User: A methionine midway along one of the target's helices lies at the centre of this site, between the two helices of a minibinder. The target is a DUF1465 family protein from Phenylobacterium sp., possibly just one domain of it.

Target sequence: MSPGANPELAERPGILVDRAATELFDRTFREGMDLVAEVAAHLDGIGRLDTRRMSREMASDCIAESMRLTTRLMKIASWLLLQRALREGEISPAAAADPRYRLGKFTSHPPSPRVPESLATFSRRVDRLFERVCRMDRFTYAPLEVPANPVGRQLDRLRSAFPS

Starting binder: MKKKKKKKLSKKFEKVLEEFKAIVDYNAEAIELLGNDELYKDYEELKDELREFFSLLVEIRKKKK

Folding the sequences together gives this model.
């Protein structure tokens, strides 16, 4: 029970249940699925790239960047599809909360300056979406914490002294 | 109604899986052309992630049956 001051202390894990939050998830889901398709189409075009006209170092950077952004994109897609399955009742809240599905902290990996701008743009878009999804994961599954607000802390002390 | 939503979600999973498989195949071809052993470690991580994605699809499909 919140001490009358801050309903955010009682946030529910795992599911956004109001209409605005559901619409935000639906947009994020669509953005993620669209980005998968865009990257797939772009890399299919790059498959005809003549790496013999690149230095060996430049070509290596491009392939490494391609693999790195794709690994992150798969983590994004997996998380979004898992959450969609949860919202549709295809997986239990306990199963979706399993630590194996946590994304952890976002770490920025700027693309090498040797990669083409078109690939660098995709990498930045994937990193931006990954950062957002990581924040959503942490918000959804983070442990409940006491507020730093001194007033809220005093009310929590009173509640602890008189358990419901 | 639930069966229609599950089929639609499973079809979305399968489409995404096919797109990721195509990307992984592209990277495998590119690595062989370059002959760079360092890239194989990154490639193994990519394959591991694809396997985890597929495992999620299988897990969601099995729940109904």
């Amino acid at each position: 029970m919140s001490p009358g001051a801050n309903p955010e202390l009682a946030e529910r894990p795992g599911i956004l249940v109001d209409r605005a939050a559901t619409e935000l998830f639906d947009r994020t889901f669509r953005e993620g699925m669209d980005l998968v398709a865009e990257v797939a189409a772009h890399l299919d075009g790059i498959g005809r790239l003549d790496t013999r006209r690149m230095s060996r170092e430049m070509a290596s950077d491009c392939i490494a960047e391609s693999m790195r952004l794709t690994t992150r994109l798969m983590k994004i897609a997996s998380w979004l599809l898992l959450q969609r399955a949860l919202r549709e009742g295809e997986i239990s809240p306990a199963a979706a909360a399993d630590p194996r599905y946590r994304l952890g902290k976002f770490t920025s990996h700027p693309p090498s300056p040797r990669v083409p701008e078109s690939l660098a743009t995709f990498s930045r878009r994937v990193d931006r979406l990954f950062e957002r999804v990581c924040r959503m994961d942490r918000f959804t599954y983070a442990p409940l914490e006491v507020p730093a607000n001194p007033v809220g802390r005093q009310l929590d002390r009173l509640r602890s002294a008189f358990p419901s | 109604m639930k069966k229609k939503k599950k089929k639609k979600l499973s079809k979305k999973f399968e489409k995404v899986l096919e797109e990721f498989k195509a990307i992984v195949d592209y990277n495998a071809e590119a690595i062989e052309l370059l002959g760079n052993d360092e890239l194989y470690k990154d490639y193994e991580e990519l394959k591991d992630e694809l396997r985890e994605f597929f495992s999620l699809l299988v897990e969601i499909r099995k729940k109904k049956k």

How should I read the effects of swaps in this binder?

Advisor: The structures and binding effects are all computed, and only experiments could confirm them. Each trial changes the current lead, initially the starting design, and is compared with it. The central methionine is the target's Met74.

User: The first trial is Ile31Tyr/Phe53His. Binder Ile31 rests on target Met67, and Phe53 on target Ala77, Ser78 and Leu81. What happens?

Advisor: The pair is predicted to destabilize the complex and is dropped. Tyr31 only grazes Met67, while His53 moves to target Met74 and Lys75. Leaving the mostly nonpolar patch around Leu81 may be costly, though either swap could be responsible.

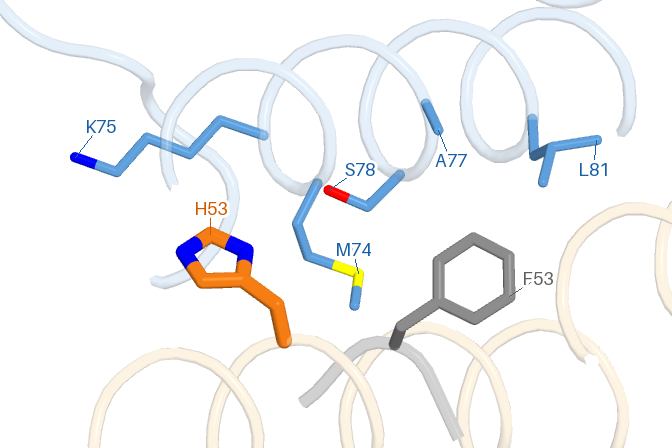
Phe53His near target Met74, Lys75, Ala77, Ser78 and Leu81, with the old side chain gray, the new one orange and target residues blue. Here and below, any dashes link polar atoms that lie close in one sampled model; the text follows the consensus of the predictions, so the two can differ.

User: What about Phe20Leu? This ring on the binder's first helix touches target Val36, Leu73, Met74 and Ala77.

Advisor: The prediction is a less stable complex, so the lead stands. Leucine keeps Val36 and Met74 but misses Leu73 and Ala77, probably filling this hydrophobic pocket less fully.

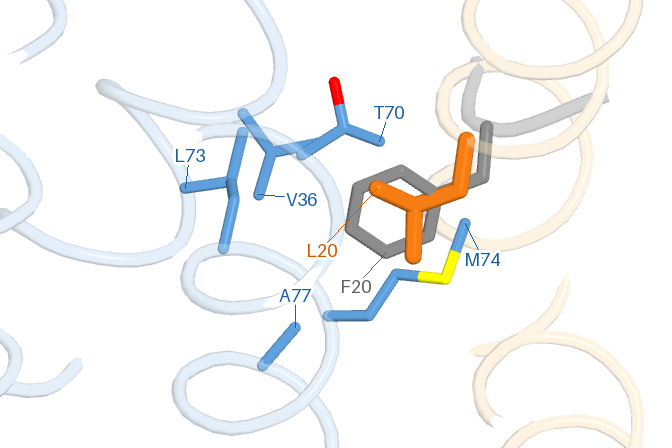
Phe20Leu with target Val36, Thr70, Leu73, Met74 and Ala77.

User: And Ile60Arg, where the binder's second helix meets target Ala85?

Advisor: It is predicted to destabilize the complex severely and is discarded. No reliable binding arrangement emerges, so contacts cannot explain it. A long, charged side chain may be hard to accommodate against the small, nonpolar alanine.

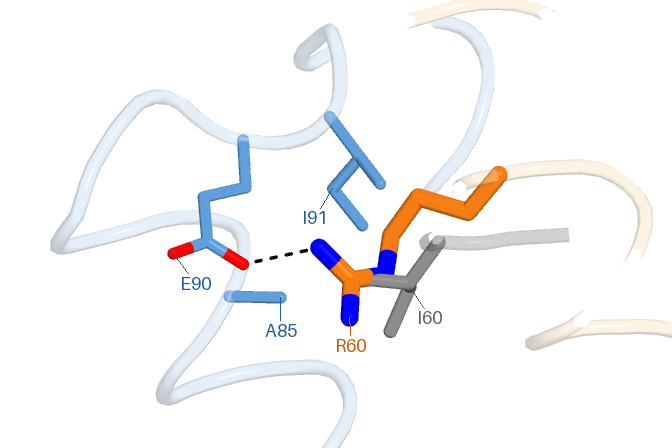
Ile60Arg with target Ala85, Glu90 and Ile91.

User: Binder Tyr26 lies against target Ile63. How does Tyr26Arg fare?

Advisor: This swap is predicted to stabilize the complex, and the variant becomes the current lead. Arg26 forms a salt bridge with target Asp44. That pairing apparently outweighs both the lost Ile63 contact and the nearby positive charge of target Arg48.

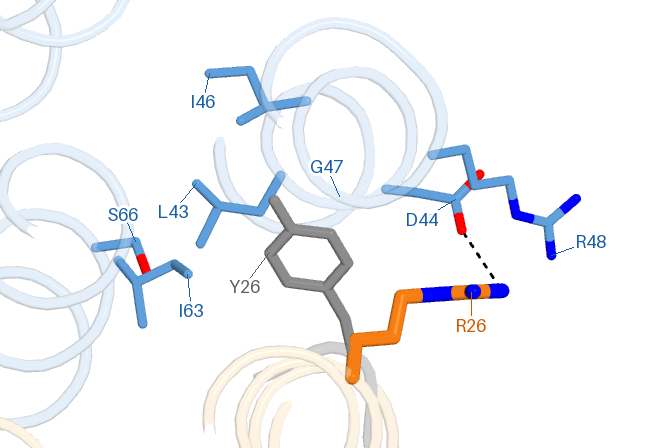
Tyr26Arg with target Leu43, Asp44, Gly47, Arg48 and Ile63.

User: What does Val24Thr do? The binder's valine only brushes target Met74.

Advisor: Predicted stability is essentially unchanged, and the swap is not kept. Threonine has a similar shape and makes the same faint contact, so its hydroxyl probably matters little here.

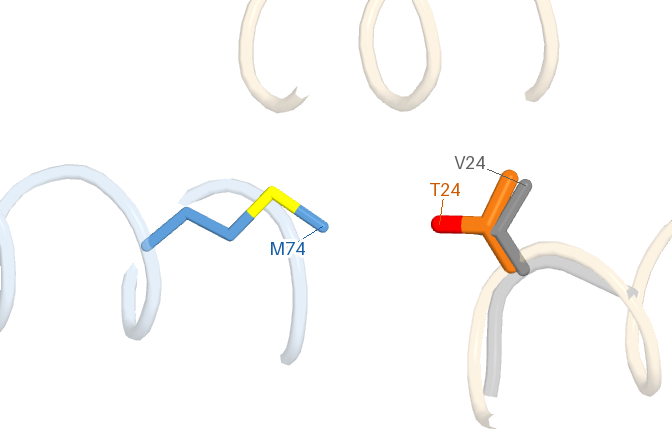
Val24Thr beside target Met74.

User: Next is Glu45Arg/Phe53Trp. Binder Glu45 hardly reaches target Thr71, and Phe53 covers target Ala77, Ser78 and Leu81.

Advisor: Together they are predicted to destabilize the complex sharply, leaving the lead in place. Arg45 finds no lasting partner. Trp53 touches target Ser78 and Tyr101 but leaves Ala77 and Leu81. The larger ring may not fit the original spot, although its effect is not isolated.

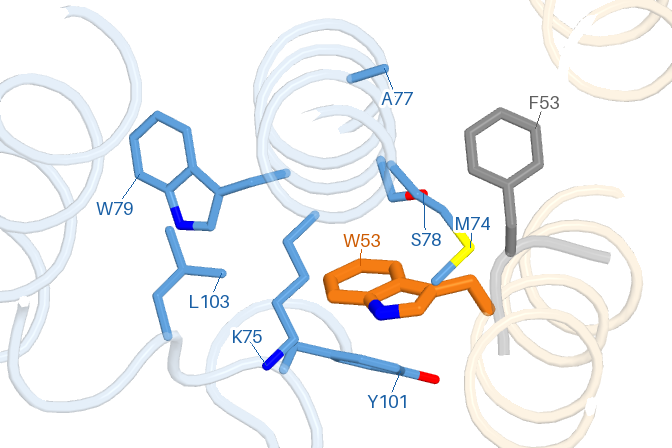
Phe53Trp with target Met74, Lys75, Ala77, Ser78, Trp79 and Tyr101.

User: How about Leu46His/Leu56Lys? Binder Leu46 touches target Met67, Thr70, Thr71 and Met74, while Leu56 touches target Ser78, Leu82 and Tyr101.

Advisor: A large predicted destabilization rules this pair out. His46 touches target Met67 and Arg68 and hydrogen bonds to Thr71. Lys56 lies against target Arg100 and Tyr101, bonding to the Arg100 backbone, and binder Glu52 loses its salt bridge to that arginine. The new hydrogen bonds may not repay the lost nonpolar packing.

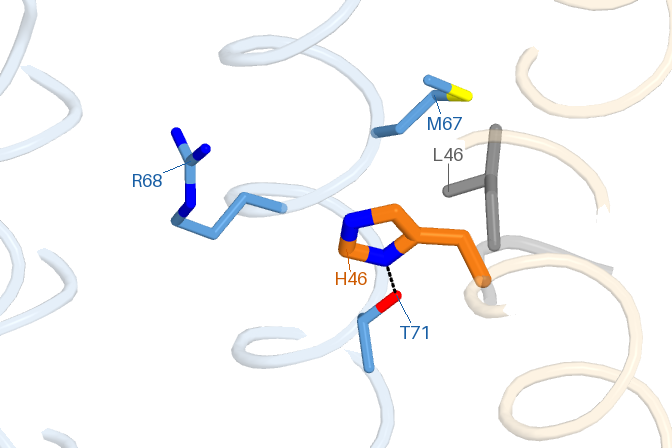
Leu46His with target Met67, Arg68 and Thr71, the old binder overlaid on the new pose.

User: Take Leu56Tyr/Lys63Leu. Binder Leu56 again starts against target Ser78, Leu82 and Tyr101, and Lys63 has no consistent partner.

Advisor: The complex is predicted to be much less stable, so neither is kept. Tyr56 retains Ser78 and Tyr101 but loses Leu82, and binder Glu59 replaces Glu52 in pairing with target Arg100. Since Leu63 also makes no lasting contact, poor fit at position 56 is the likelier cause.

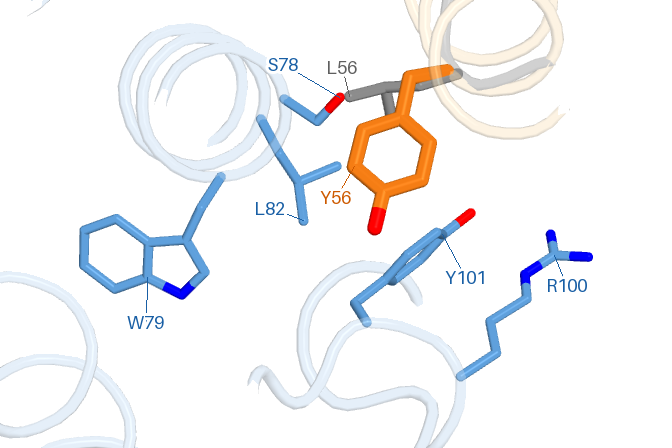
Leu56Tyr with target Ser78, Trp79, Leu82, Arg100 and Tyr101.

User: What of Leu46Glu/Glu49Val/Glu52Ala? Binder Leu46 spans target Met67, Thr70, Thr71 and Met74. Glu49 touches target Thr71 and Met74 and pairs with Lys75, while Glu52 pairs with target Arg100.

Advisor: The set leaves predicted stability about level and is not adopted. Glu46 keeps only Met67, Val49 lies on Thr71, Met74 and Lys75, and Ala52 loses contact. Both salt bridges appear dispensable, though gains elsewhere, such as binder Phe13 meeting target Phe29 and Met33, could mask losses.

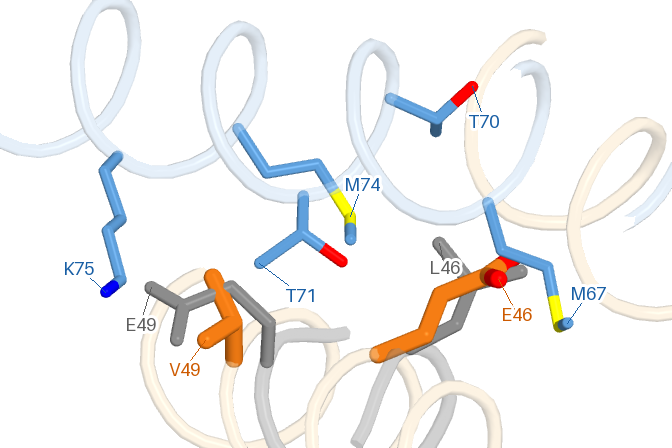
Glu49Val and Leu46Glu with target Met67, Thr70, Thr71, Met74 and Lys75.

User: And Leu50Asn/Leu56Trp? Binder Leu50 sits on target Met74, and Leu56 on target Ser78, Leu82 and Tyr101.

Advisor: These are predicted to destabilize the complex greatly and are set aside. With no dependable pose, there are no contacts to interpret. Polarity beside Met74, extra bulk at position 56, or both could be responsible.

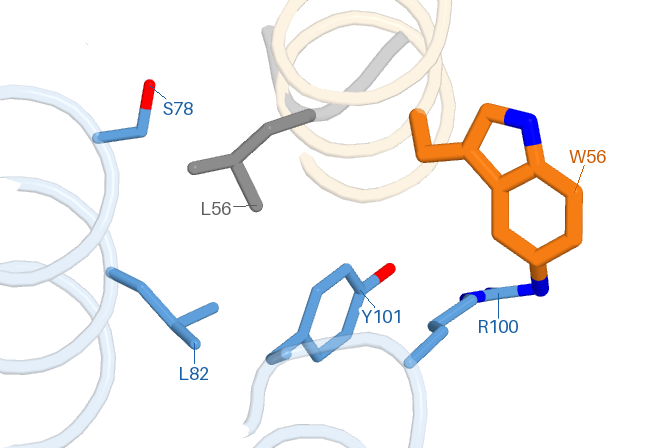
Leu56Trp with target Ser78, Leu82, Arg100 and Tyr101.

User: Consider Lys5Tyr/Leu9Glu/Lys63Asn. Binder Lys5 grazes target Glu88, Leu9 touches target Arg84 and Ala85, and Lys63 has no regular partner.

Advisor: No appreciable change in stability is predicted, and the lead stays. Tyr5 makes no steady contact, Glu9 sits near the like-charged Glu88, and Asn63 skims target Glu90. New packing of binder Leu56 and Leu57 on target Leu81 may offset the unfavorable charge.

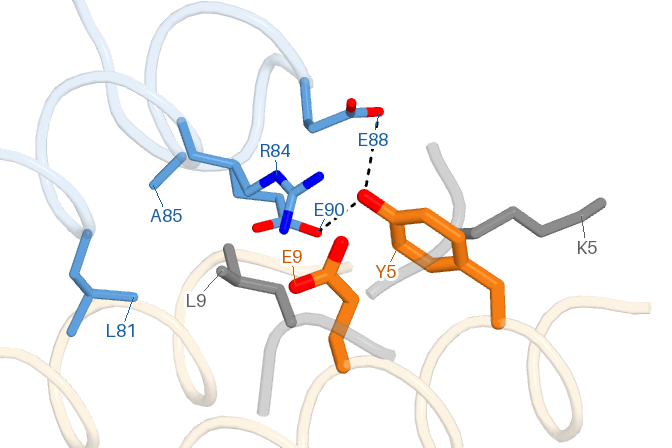
Leu9Glu and Lys5Tyr with target Leu81, Arg84, Ala85, Glu88 and Glu90.

User: What happens with Val16Met/Phe20Met? Binder Val16 lightly touches target Met33, Val36 and Ala77, and Phe20 sits among target Val36, Leu73, Met74 and Ala77.

Advisor: Destabilization is predicted, so the pair is dropped. Met16 packs more fully against the valine's neighbors, but Met20 reaches only Val36 and Met74. This resembles the leucine variant and suggests that better packing next door does not make up for the ring.

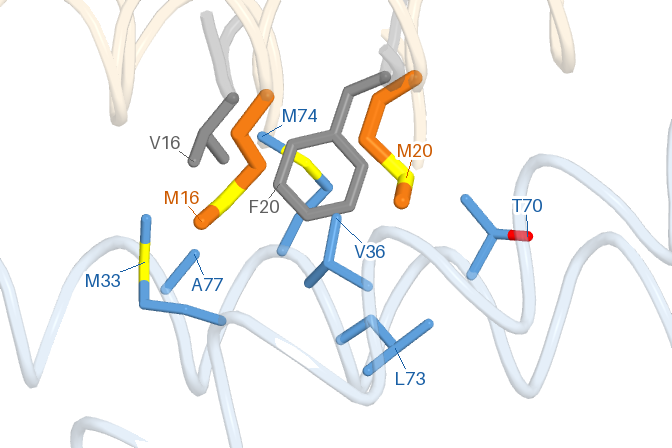
Phe20Met and Val16Met with target Met33, Val36, Thr70, Leu73, Met74 and Ala77.

User: Then Lys12Ile/Glu49Ile? Binder Lys12 touches target Met33, and Glu49 touches target Thr71 and Met74 while pairing with Lys75.

Advisor: The predicted effect is roughly neutral, and the lead is unchanged. Ile12 contacts target Phe29 as well as Met33, and Ile49 rests on Met74 and Lys75. Nonpolar contact may balance the lost salt bridges from binder positions 49 and 52.

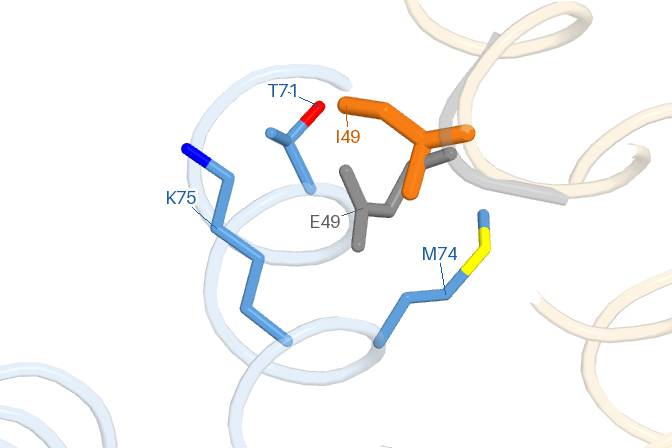
Glu49Ile with target Thr71, Met74 and Lys75.

User: How does Leu34Tyr/Leu50Asn do? Binder Leu34 touches target Ala59 and Ile63, with a backbone hydrogen bond to Arg56, and Leu50 touches target Met74.

Advisor: It is predicted to destabilize the complex heavily and is not kept. Tyr34 adds target Thr51 but loses the backbone bond. Asn50 stays on Met74 and hydrogen bonds to target Thr71. Both trials containing Asn50 fare badly, hinting that a polar amide is costly here, but neither tests it alone.

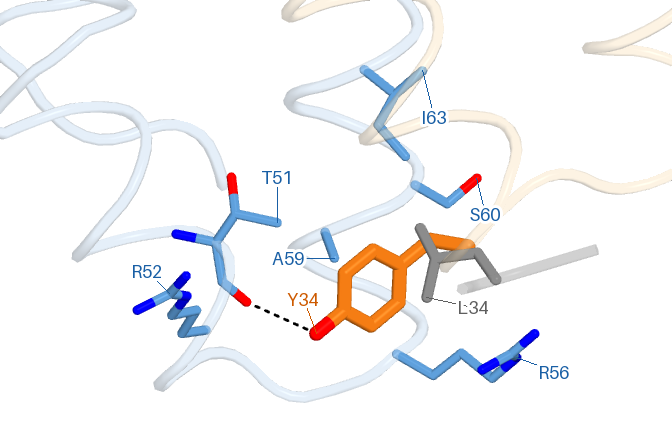
Leu34Tyr with target Thr51, Arg52, Arg56, Ala59, Ser60 and Ile63.

User: And Phe20Arg/Phe53Leu? Binder Phe20 contacts target Val36, Leu73, Met74 and Ala77, and Phe53 contacts target Ala77, Ser78 and Leu81.

Advisor: Predicted stability falls steeply, so the lead holds. The binder shifts, Arg20 has no stable contact, and Leu53 touches only Met74. A charge is probably unwelcome in the hydrophobic pocket, and losing both rings may undo the central packing.

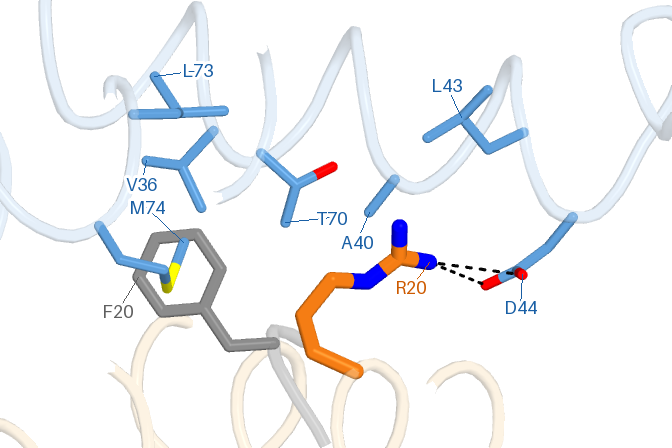
Phe20Arg with target Val36, Ala40, Leu43, Thr70, Leu73 and Met74.

User: What about Asn27Gln/Ile60Leu? Binder Asn27 hydrogen bonds to target Ser66 and touches Met67, while Ile60 sits on target Ala85.

Advisor: Stability is predicted to stay much the same, and neither carries forward. Gln27 touches both residues and bonds to the Ser66 backbone. Leu60 keeps Ala85 and adds target Ile91. Both swaps preserve the original chemistry, which likely explains the tolerance.

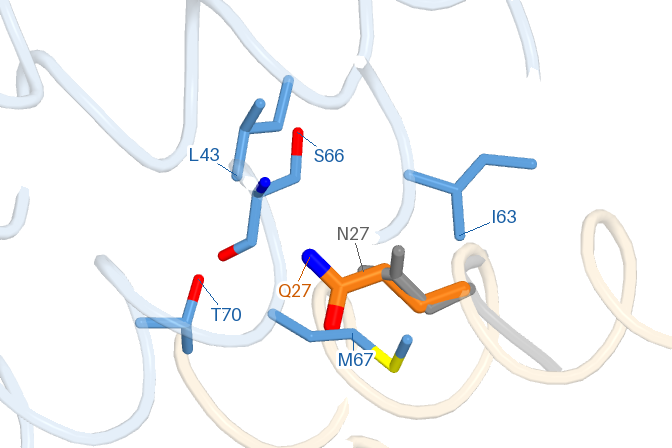
Asn27Gln with target Leu43, Ile63, Ser66, Met67 and Thr70.

User: Now Phe13Arg/Lys63Gln. Binder Phe13 lies on target Leu81, and Lys63 has no persistent contact.

Advisor: The pair is predicted to stabilize the complex and becomes the current lead. Arg13 keeps Leu81 while forming a salt bridge with target Glu90, and Gln63 meets target Ile91. Binder Lys5 and Lys64 also pair with target Glu88 and Glu90, respectively. Better charge matching at this acidic end is plausible, though the swaps cannot be credited separately.

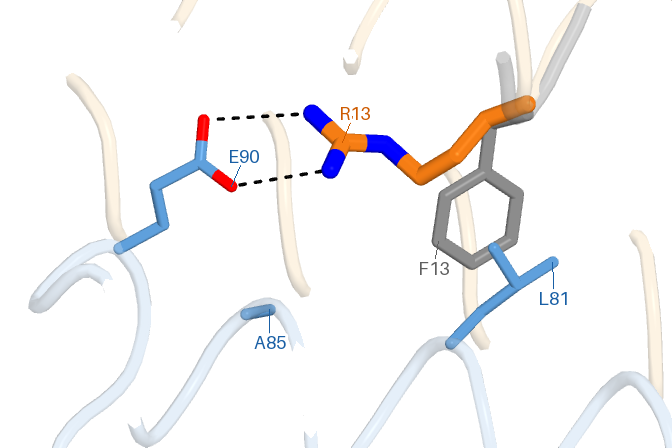
Phe13Arg with target Leu81, Ala85 and Glu90.

User: What does Lys12Glu/Phe20Leu/Asn27Ile give? Binder Lys12 touches target Met33, and Phe20 touches target Val36, Leu73, Met74 and Ala77. Asn27 bonds to target Ser66 and touches Met67.

Advisor: The prediction is a more stable complex, and all three enter the current lead. Glu12 touches target Phe29 and forms a salt bridge with target Arg84, while Ile27 packs against Ser66 and Met67. Leu20 again keeps only Val36 and Met74. Because it was unfavorable alone in the starting design, its companions may be compensating, or the altered background may suit it better.

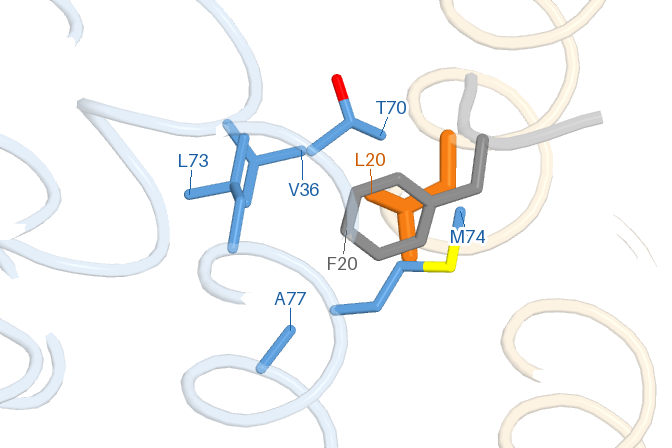
Phe20Leu with target Val36, Thr70, Leu73, Met74 and Ala77.

User: And Asn36Ser/Asp42Phe/Glu49Asp? Binder Asn36, in the loop, brushes target Arg56 and Ser60, and Asp42 touches target Met67. Glu49 touches target Thr71 and Met74 and pairs with Lys75.

Advisor: Predicted stability hardly moves, so the lead is retained. Ser36 grazes Arg56, Phe42 stays on Met67, and the shorter Asp49 hydrogen bonds to Thr71 instead of pairing with Lys75. These positions seem fairly forgiving.

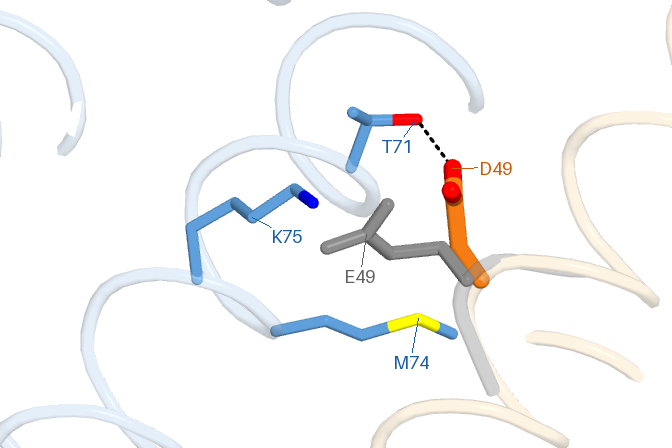
Glu49Asp with target Thr71, Met74 and Lys75.

User: Which design comes out best overall?

Advisor: The one carrying Lys12Glu/Phe13Arg/Phe20Leu/Tyr26Arg/Asn27Ile/Lys63Gln. It is predicted to form a far more stable complex than the start, with a confidently modelled interface.

Final binder: MKKKKKKKLSKEREKVLEELKAIVDRIAEAIELLGNDELYKDYEELKDELREFFSLLVEIRKQKK

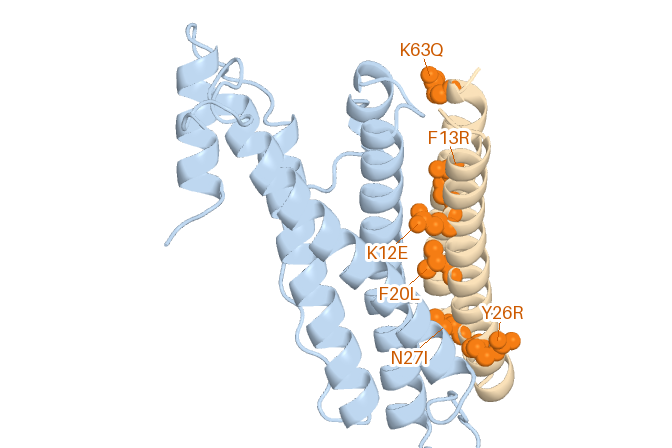
The whole final complex, with the target pale blue, the binder pale orange and the side chains that differ from the start as orange spheres.

User: So what does this target want from a binder?

Advisor: The predictions favor a nonpolar centre with matched charges around it. Binder positions 20, 23, 46, 50 and 53 cover the target's Val36, Thr70, Met74 and Leu81 region. Position 20 suits a hydrophobic residue, with phenylalanine ahead in the only direct comparison and leucine workable in the final combination. Phe53 and the leucines at 34, 50 and 56 look worth keeping, although they are only ever changed alongside other residues. Position 60 accepts isoleucine or leucine against target Ala85.

Around that centre, the clearest predicted gain is binder Arg26 facing target Asp44. As parts of combinations, the predictions also favor binder Arg13 near target Glu90, Gln63 on target Ile91, Glu12 near target Arg84, and Ile27 on target Met67. Binder positions 24 and 49 appear tolerant. They argue against arginine at 60 and, less directly, against arginine at 20, asparagine at 50, and bulky or charged replacements at 56.